User: The target is organic hydroperoxide resistance protein: MEPLYTAIAHASGGGRDGHVHTEDDRLDLDIRPPRELGGSGDGTNPEQLFAAGYSACFLSALHGAGKQLVIDTTGAAVSASVSIDKNDEGGYGLAVELDISVPRVSAEEARAVADQAHLLCPYSAATRGNIPVALNLVDEGRTHE

The starting minibinder is: RKLIASLALYANKPGINDAFVFFIFEEDGKVRYYLVFAYPGDERAGELLEISKEESKELLREVVEYFREKGLSFDEEAVRKFLEKVLEQ

Folding the sequences together gives this model.
Amino acid sequence: MEPLYTAIAHASGGGRDGHVHTEDDRLDLDIRPPRELGGSGDGTNPEQLFAAGYSACFLSALHGAGKQLVIDTTGAAVSASVSIDKNDEGGYGLAVELDISVPRVSAEEARAVADQAHLLCPYSAATRGNIPVALNLVDEGRTHE
Amino acid sequence: RKLIASLALYANKPGINDAFVFFIFEEDGKVRYYLVFAYPGDERAGELLEISKEESKELLREVVEYFREKGLSFDEEAVRKFLEKVLEQ
């Protein structure tokens, strides 16, 4: 099986207090623990990177779903909230909430296209059945401005 | 196409990531039914697969029984409402 695309990233230093860059240097970022976890907050963190990737990937899937279903996703937006918490075995787990706005369509159409996007999105394919992922339809007013 | 109804069923149990979405659309004055599924290893994952009205009822029942057999939760009211929409067509 030949992959369509492979991205490579390199992490160094302490991991959550270190540095990461992609092979092509399109990402070149300091990793620092957030202030909420006792860090400086002067960098990014693995949860932010996961949220950025998931929100972008899901929005792309949303537009693809819109083409399939003939549902107008113009102006749609996705916010991903990625939480890290302790699990029952003393380790850590992730949970995701996707806030999805589809301003041009009815609530029923927004739900239909969001549900289809969840089946198309490779991040969703990797997370469903493994970690909690909630799909929340949000009013257009939640995307201030 | 114009959406008449949809229903999504997601496995929410670790180790099972199956997902199913049923659609009813009006297309060119005709009512059409579709199933979309996602599970590992199937090249047709994410495609809208046209099914008949009878297949929509039968496949939904099969998916619901699968969820019950595996101990998976789902919205019983949403299932009932979707079946009502199928029957109304």

All structures and binding effects discussed here are computed, not measured.

What do Y to F at position 10 and F to M at position 37 do to the binder?

Expert: On strand 1, Y10 hydrogen-bonds to target D115 and touches H118 and L119; F37, on strand 3, grazes L119. The pair is predicted to be harmless, and the start remains the reference. F10 trades the bond for packing against target D115, H118 and R128, which may compensate.

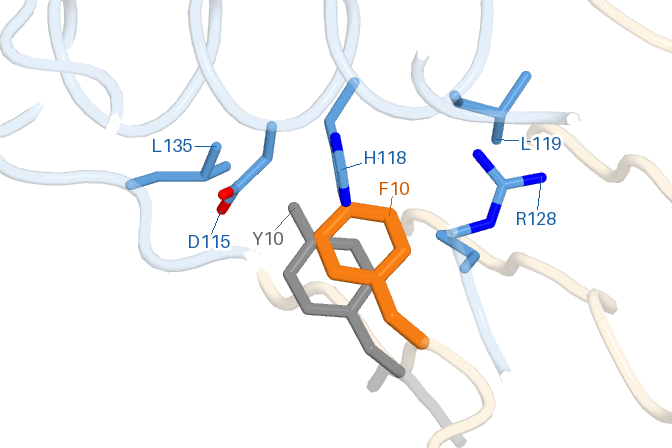
Y to F at position 10 near target D115, H118 and R128, with the old side chain gray, the new orange and the target blue. The close-ups each come from a single predicted structure, whose polar contacts are dashed; a bond that most other predictions lack is treated as absent in the text.

User: What about N to D at position 12 and V to T at position 36?

Expert: Loop residue N12 has no stable contact, while V36 on strand 3 meets target Q116 and L119. This mutant is predicted to bind better and becomes the reference. T36 keeps both contacts and hydrogen-bonds to Q116. Adding a hydroxyl without extra bulk plausibly helps, though neither mutation is isolated.

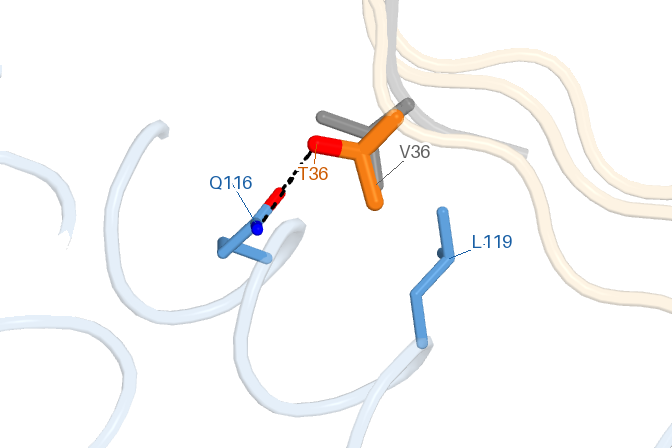
V to T at position 36 beside target Q116 and L119.

User: And R to L at position 1 with F to W at position 25?

Expert: Terminal R1 hydrogen-bonds to the target's Q68 backbone and touches V70; F25 on strand 2 rests on L69. The result is a far poorer predicted binder. W25 adds target I71, but L1 loses the bond. That loss or the larger ring could be responsible.

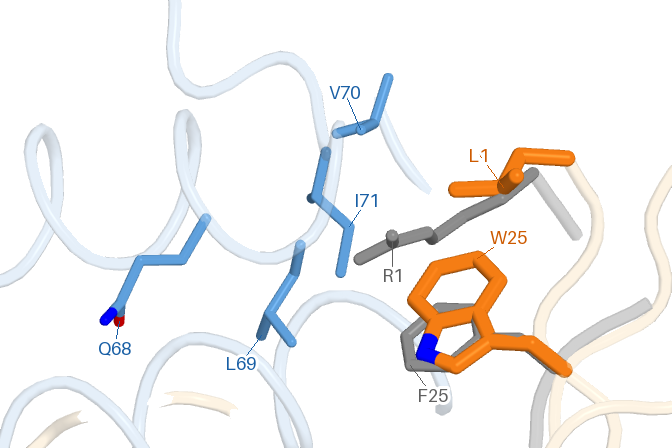
R to L at position 1 and F to W at position 25, with target Q68 through I71.

User: Y to F at position 10 with A to I at position 38?

Expert: Y10 still bonds to target D115, and A38 on strand 3 touches L119. The pair is predicted to be helpful and enters the reference. F10 contacts target D115, H118, L119 and R128, while I38 stays on L119. Since F10 brings no gain alongside M37, fuller hydrophobic packing by I38 is the likelier cause.

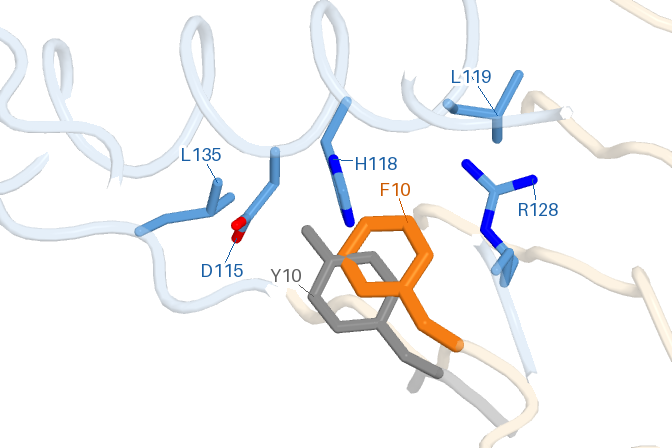
Y to F at position 10 among target D115, H118, L119 and R128.

User: L to F at position 35 and Y to V at position 39?

Expert: Neither residue, on strand 3 and the following loop, contacts the target steadily. Predicted binding is about the same, so the reference stays. The replacements also lack stable contacts, which probably explains it.

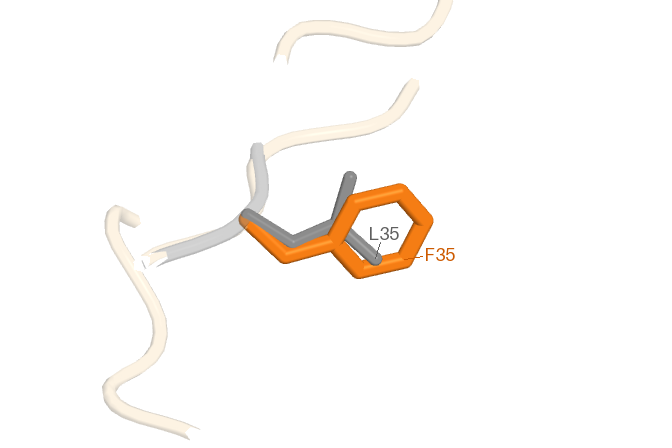
L to F at position 35, with no target residue nearby.

User: How about S to T at position 52 and V to I at position 86?

Expert: S52 in a loop and V86 in helix 2 lie off the interface. The mutations are predicted to be harmless but are not kept. Both are conservative and create no lasting contact.

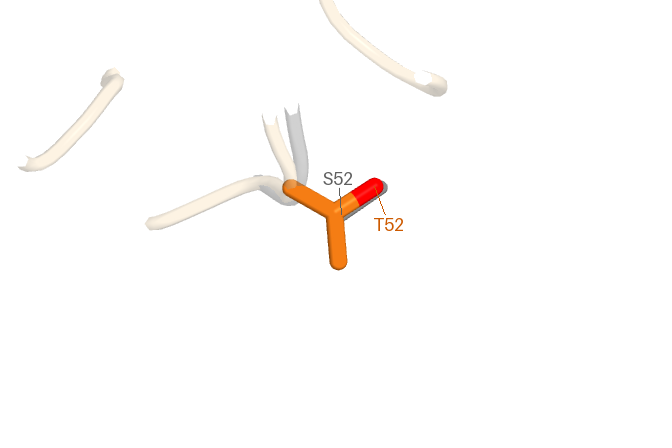
S to T at position 52, with no target residue in range.

User: R to F at position 1 and S to L at position 6?

Expert: R1 now bonds to the target's L69 backbone, and S6 on strand 1 touches A112. This mutant is predicted to bind far worse. F1 packs without that bond, L6 reaches target R111, and binder N17 loses its bond to target A125. Lost hydrogen bonding or crowding at position 6 may be the cause.

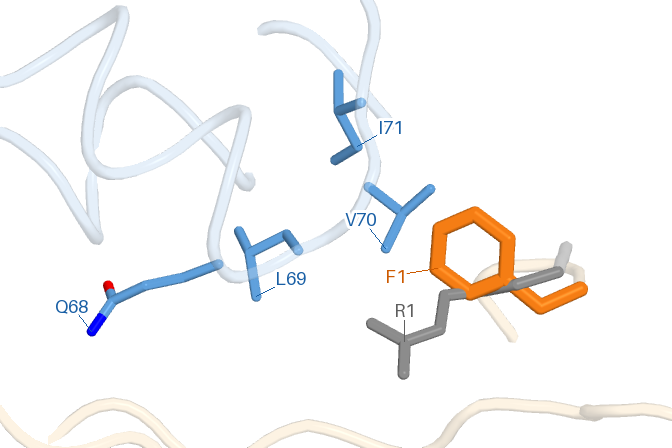
R to F at position 1 beside target L69 and V70.

User: A to I at position 11 and F to M at position 20?

Expert: Loop residue A11 skims target R128 and G129, and F20 on strand 2 skims L119. The pair is predicted to be harmful. Contacts are unchanged and do not explain why.

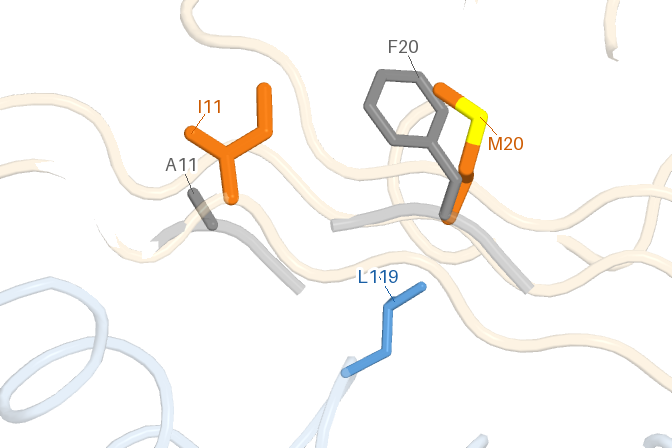
A to I at position 11 and F to M at position 20, with target L119.

User: What of F to M at position 37 with L to I at position 59?

Expert: F37 grazes target L119; L59 in helix 1 has no steady target partner. Predicted binding hardly moves, and the reference stands. The new residues are similarly peripheral.

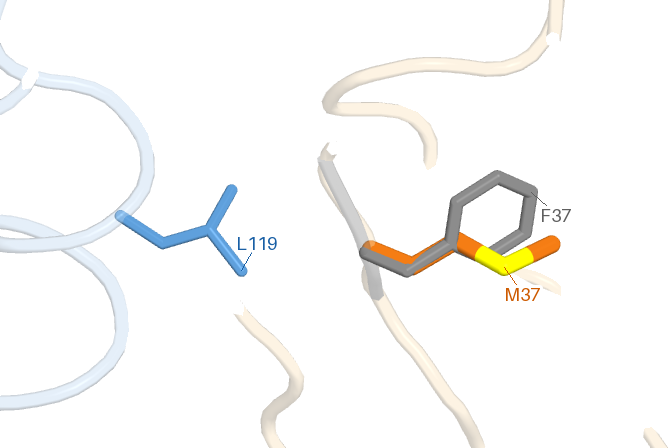
F to M at position 37 near target L119.

User: K to A at position 13 and F to R at position 20?

Expert: Loop residue K13 brushes target G129, as F20 does L119. This is a poorer predicted binder, although both faint contacts persist. Perhaps F20 supports the binder's own fold.

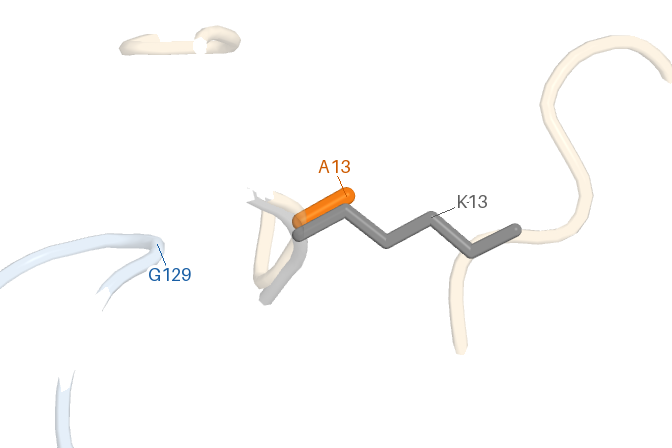
K to A at position 13 near target G129.

User: G to S at position 46 and L to W at position 48?

Expert: In this loop, the G46 backbone bonds to target Q68 and L48 lies against L69. The pair is predicted to be very harmful. W48 touches both target residues, but S46 loses the bond, and binder R1 and N17 lose theirs to target L69 and A125. Added bulk may shift the binder.

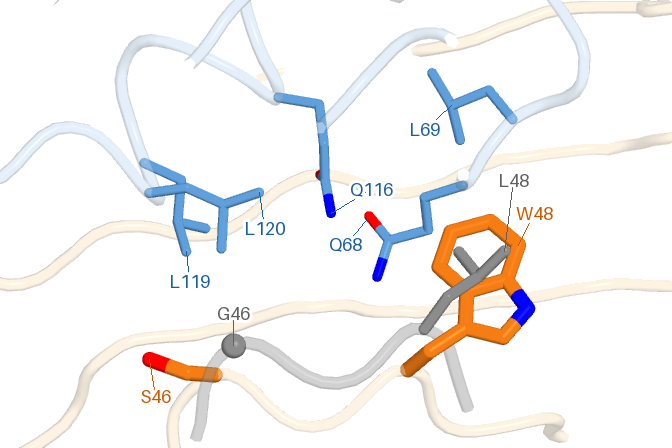
G to S at position 46 and L to W at position 48, with target Q68, L69 and L119.

User: A to K at position 8, A to Q at position 11 and D to I at position 12?

Expert: A8 on strand 1 sits against target D115, while A11 and D12 only brush the target loop around G129. The mutant is predicted to bind much worse. Yet K8 forms a salt bridge with target D115, and I12 a backbone bond with V133. These gains leave the drop unexplained.

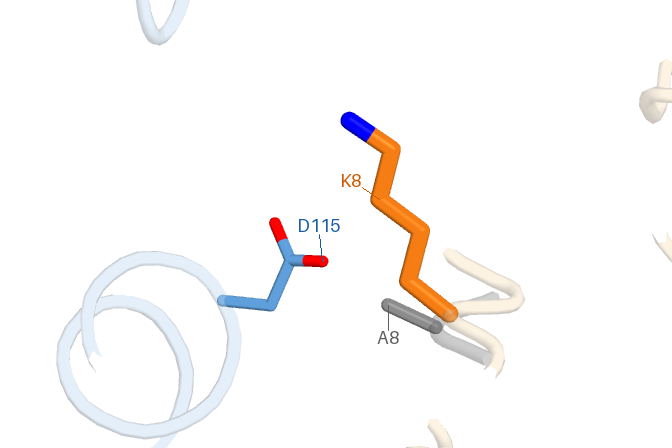
A to K at position 8 beside target D115.

User: D to Q at position 18, V to L at position 21 and I to F at position 38?

Expert: Loop residue D18 grazes target R128, V21 on strand 2 meets D115 and L119, and I38 touches L119. The set is predicted to be harmless, leaving the reference unchanged. L21 adds target Q116 and F38 adds A125, so the extra bulk seems to fit without net benefit.

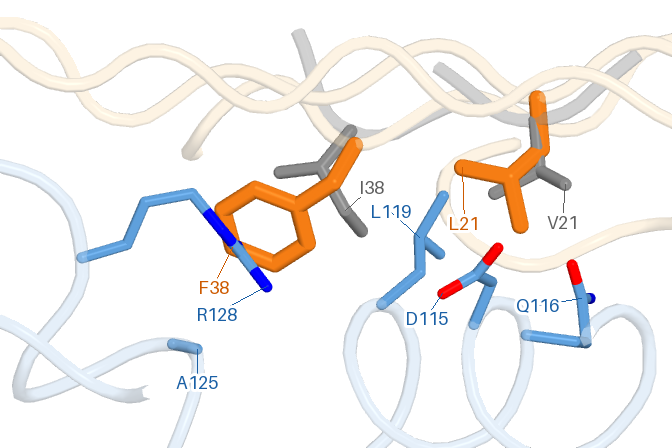
V to L at position 21 and I to F at position 38, with target Q116, L119 and A125.

User: F to M at position 37, D to A at position 42 and K to N at position 70?

Expert: F37 skims target L119; D42 in a loop and K70 in helix 1 have no stable contact. This better predicted binder becomes the reference. No new contact accounts for the gain, and no single mutation can be credited.

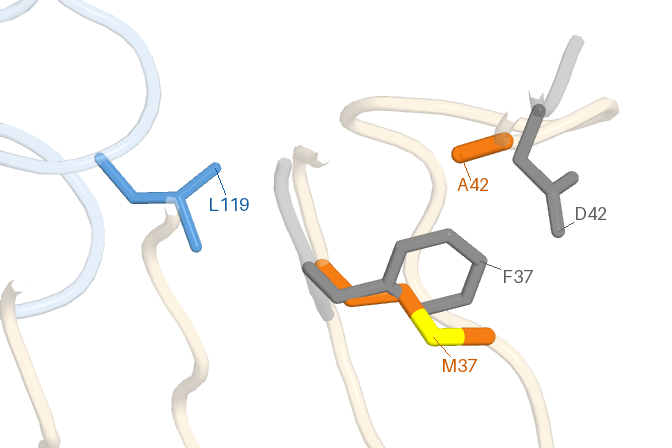
F to M at position 37 and D to A at position 42, with target L119.

User: R to V at position 1, A to L at position 19 and F to M at position 20?

Expert: R1 bonds to target L69, A19 on strand 2 contacts L119 and R128, and F20 grazes L119. Together the mutations are predicted to be very harmful. V1 hardly reaches the target, and binder N17 loses its bonds to target A125 and R128. L19 keeps its partners but may push that loop away.

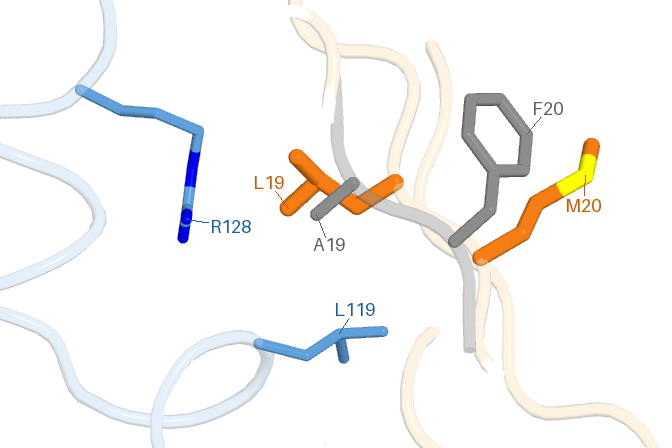
A to L at position 19 and F to M at position 20, with target L119 and R128.

User: F to Y at position 10 and V to F at position 21?

Expert: Both residues contact target D115 and L119, with F10 also on H118 and R128. The mutant is predicted to bind far worse and cannot be placed reliably on the target. Tyrosine fits at position 10 in earlier designs, so crowding by F21 is the stronger suspect.

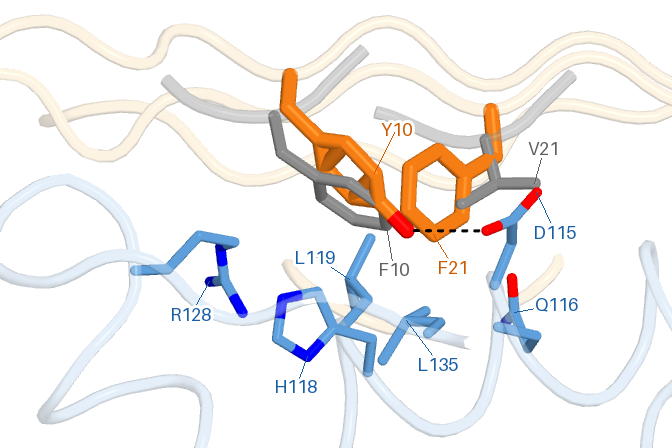
F to Y at position 10 and V to F at position 21, with target D115, H118 and L119.

User: Which design is best overall, and what does this target want?

Expert: The best is the current reference: RKLIASLALFADKPGINDAFVFFIFEEDGKVRYYLTMIYPGAERAGELLEISKEESKELLREVVEYFRENGLSFDEEAVRKFLEKVLEQ

It carries F10, D12, T36, M37, I38, A42 and N70, and is predicted to bind far better than the start, with a confidently modelled interface.

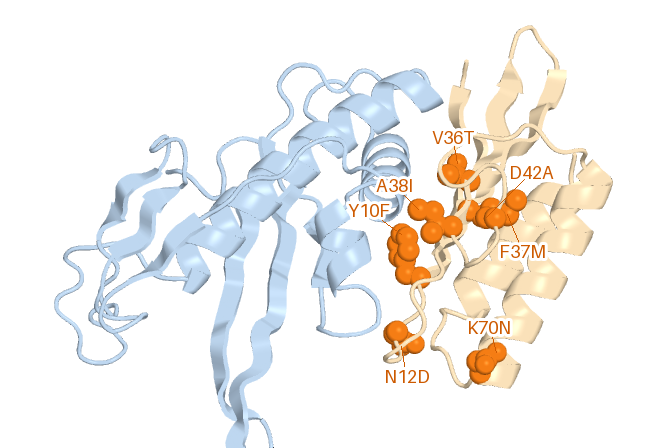
The final complex, with the target pale blue, the binder pale orange and mutated side chains as orange spheres.

The predictions favor a hydrophobic sheet face around target L119, built from binder F10, A19, V21 and I38, with a small polar T36 bonding to target Q116. Binder F23, F25 and L48 cover target L69. At the edges, binder R1, N17 and G46 supply hydrogen bonds.

They disfavor hydrophobic replacements for R1, loss of F20, an aromatic ring at 21, and larger residues at 6, 8, 19, 25, 46 and 48, although each warning rests on combined mutations. Extra contacts alone, even a salt bridge, do not ensure better predicted binding.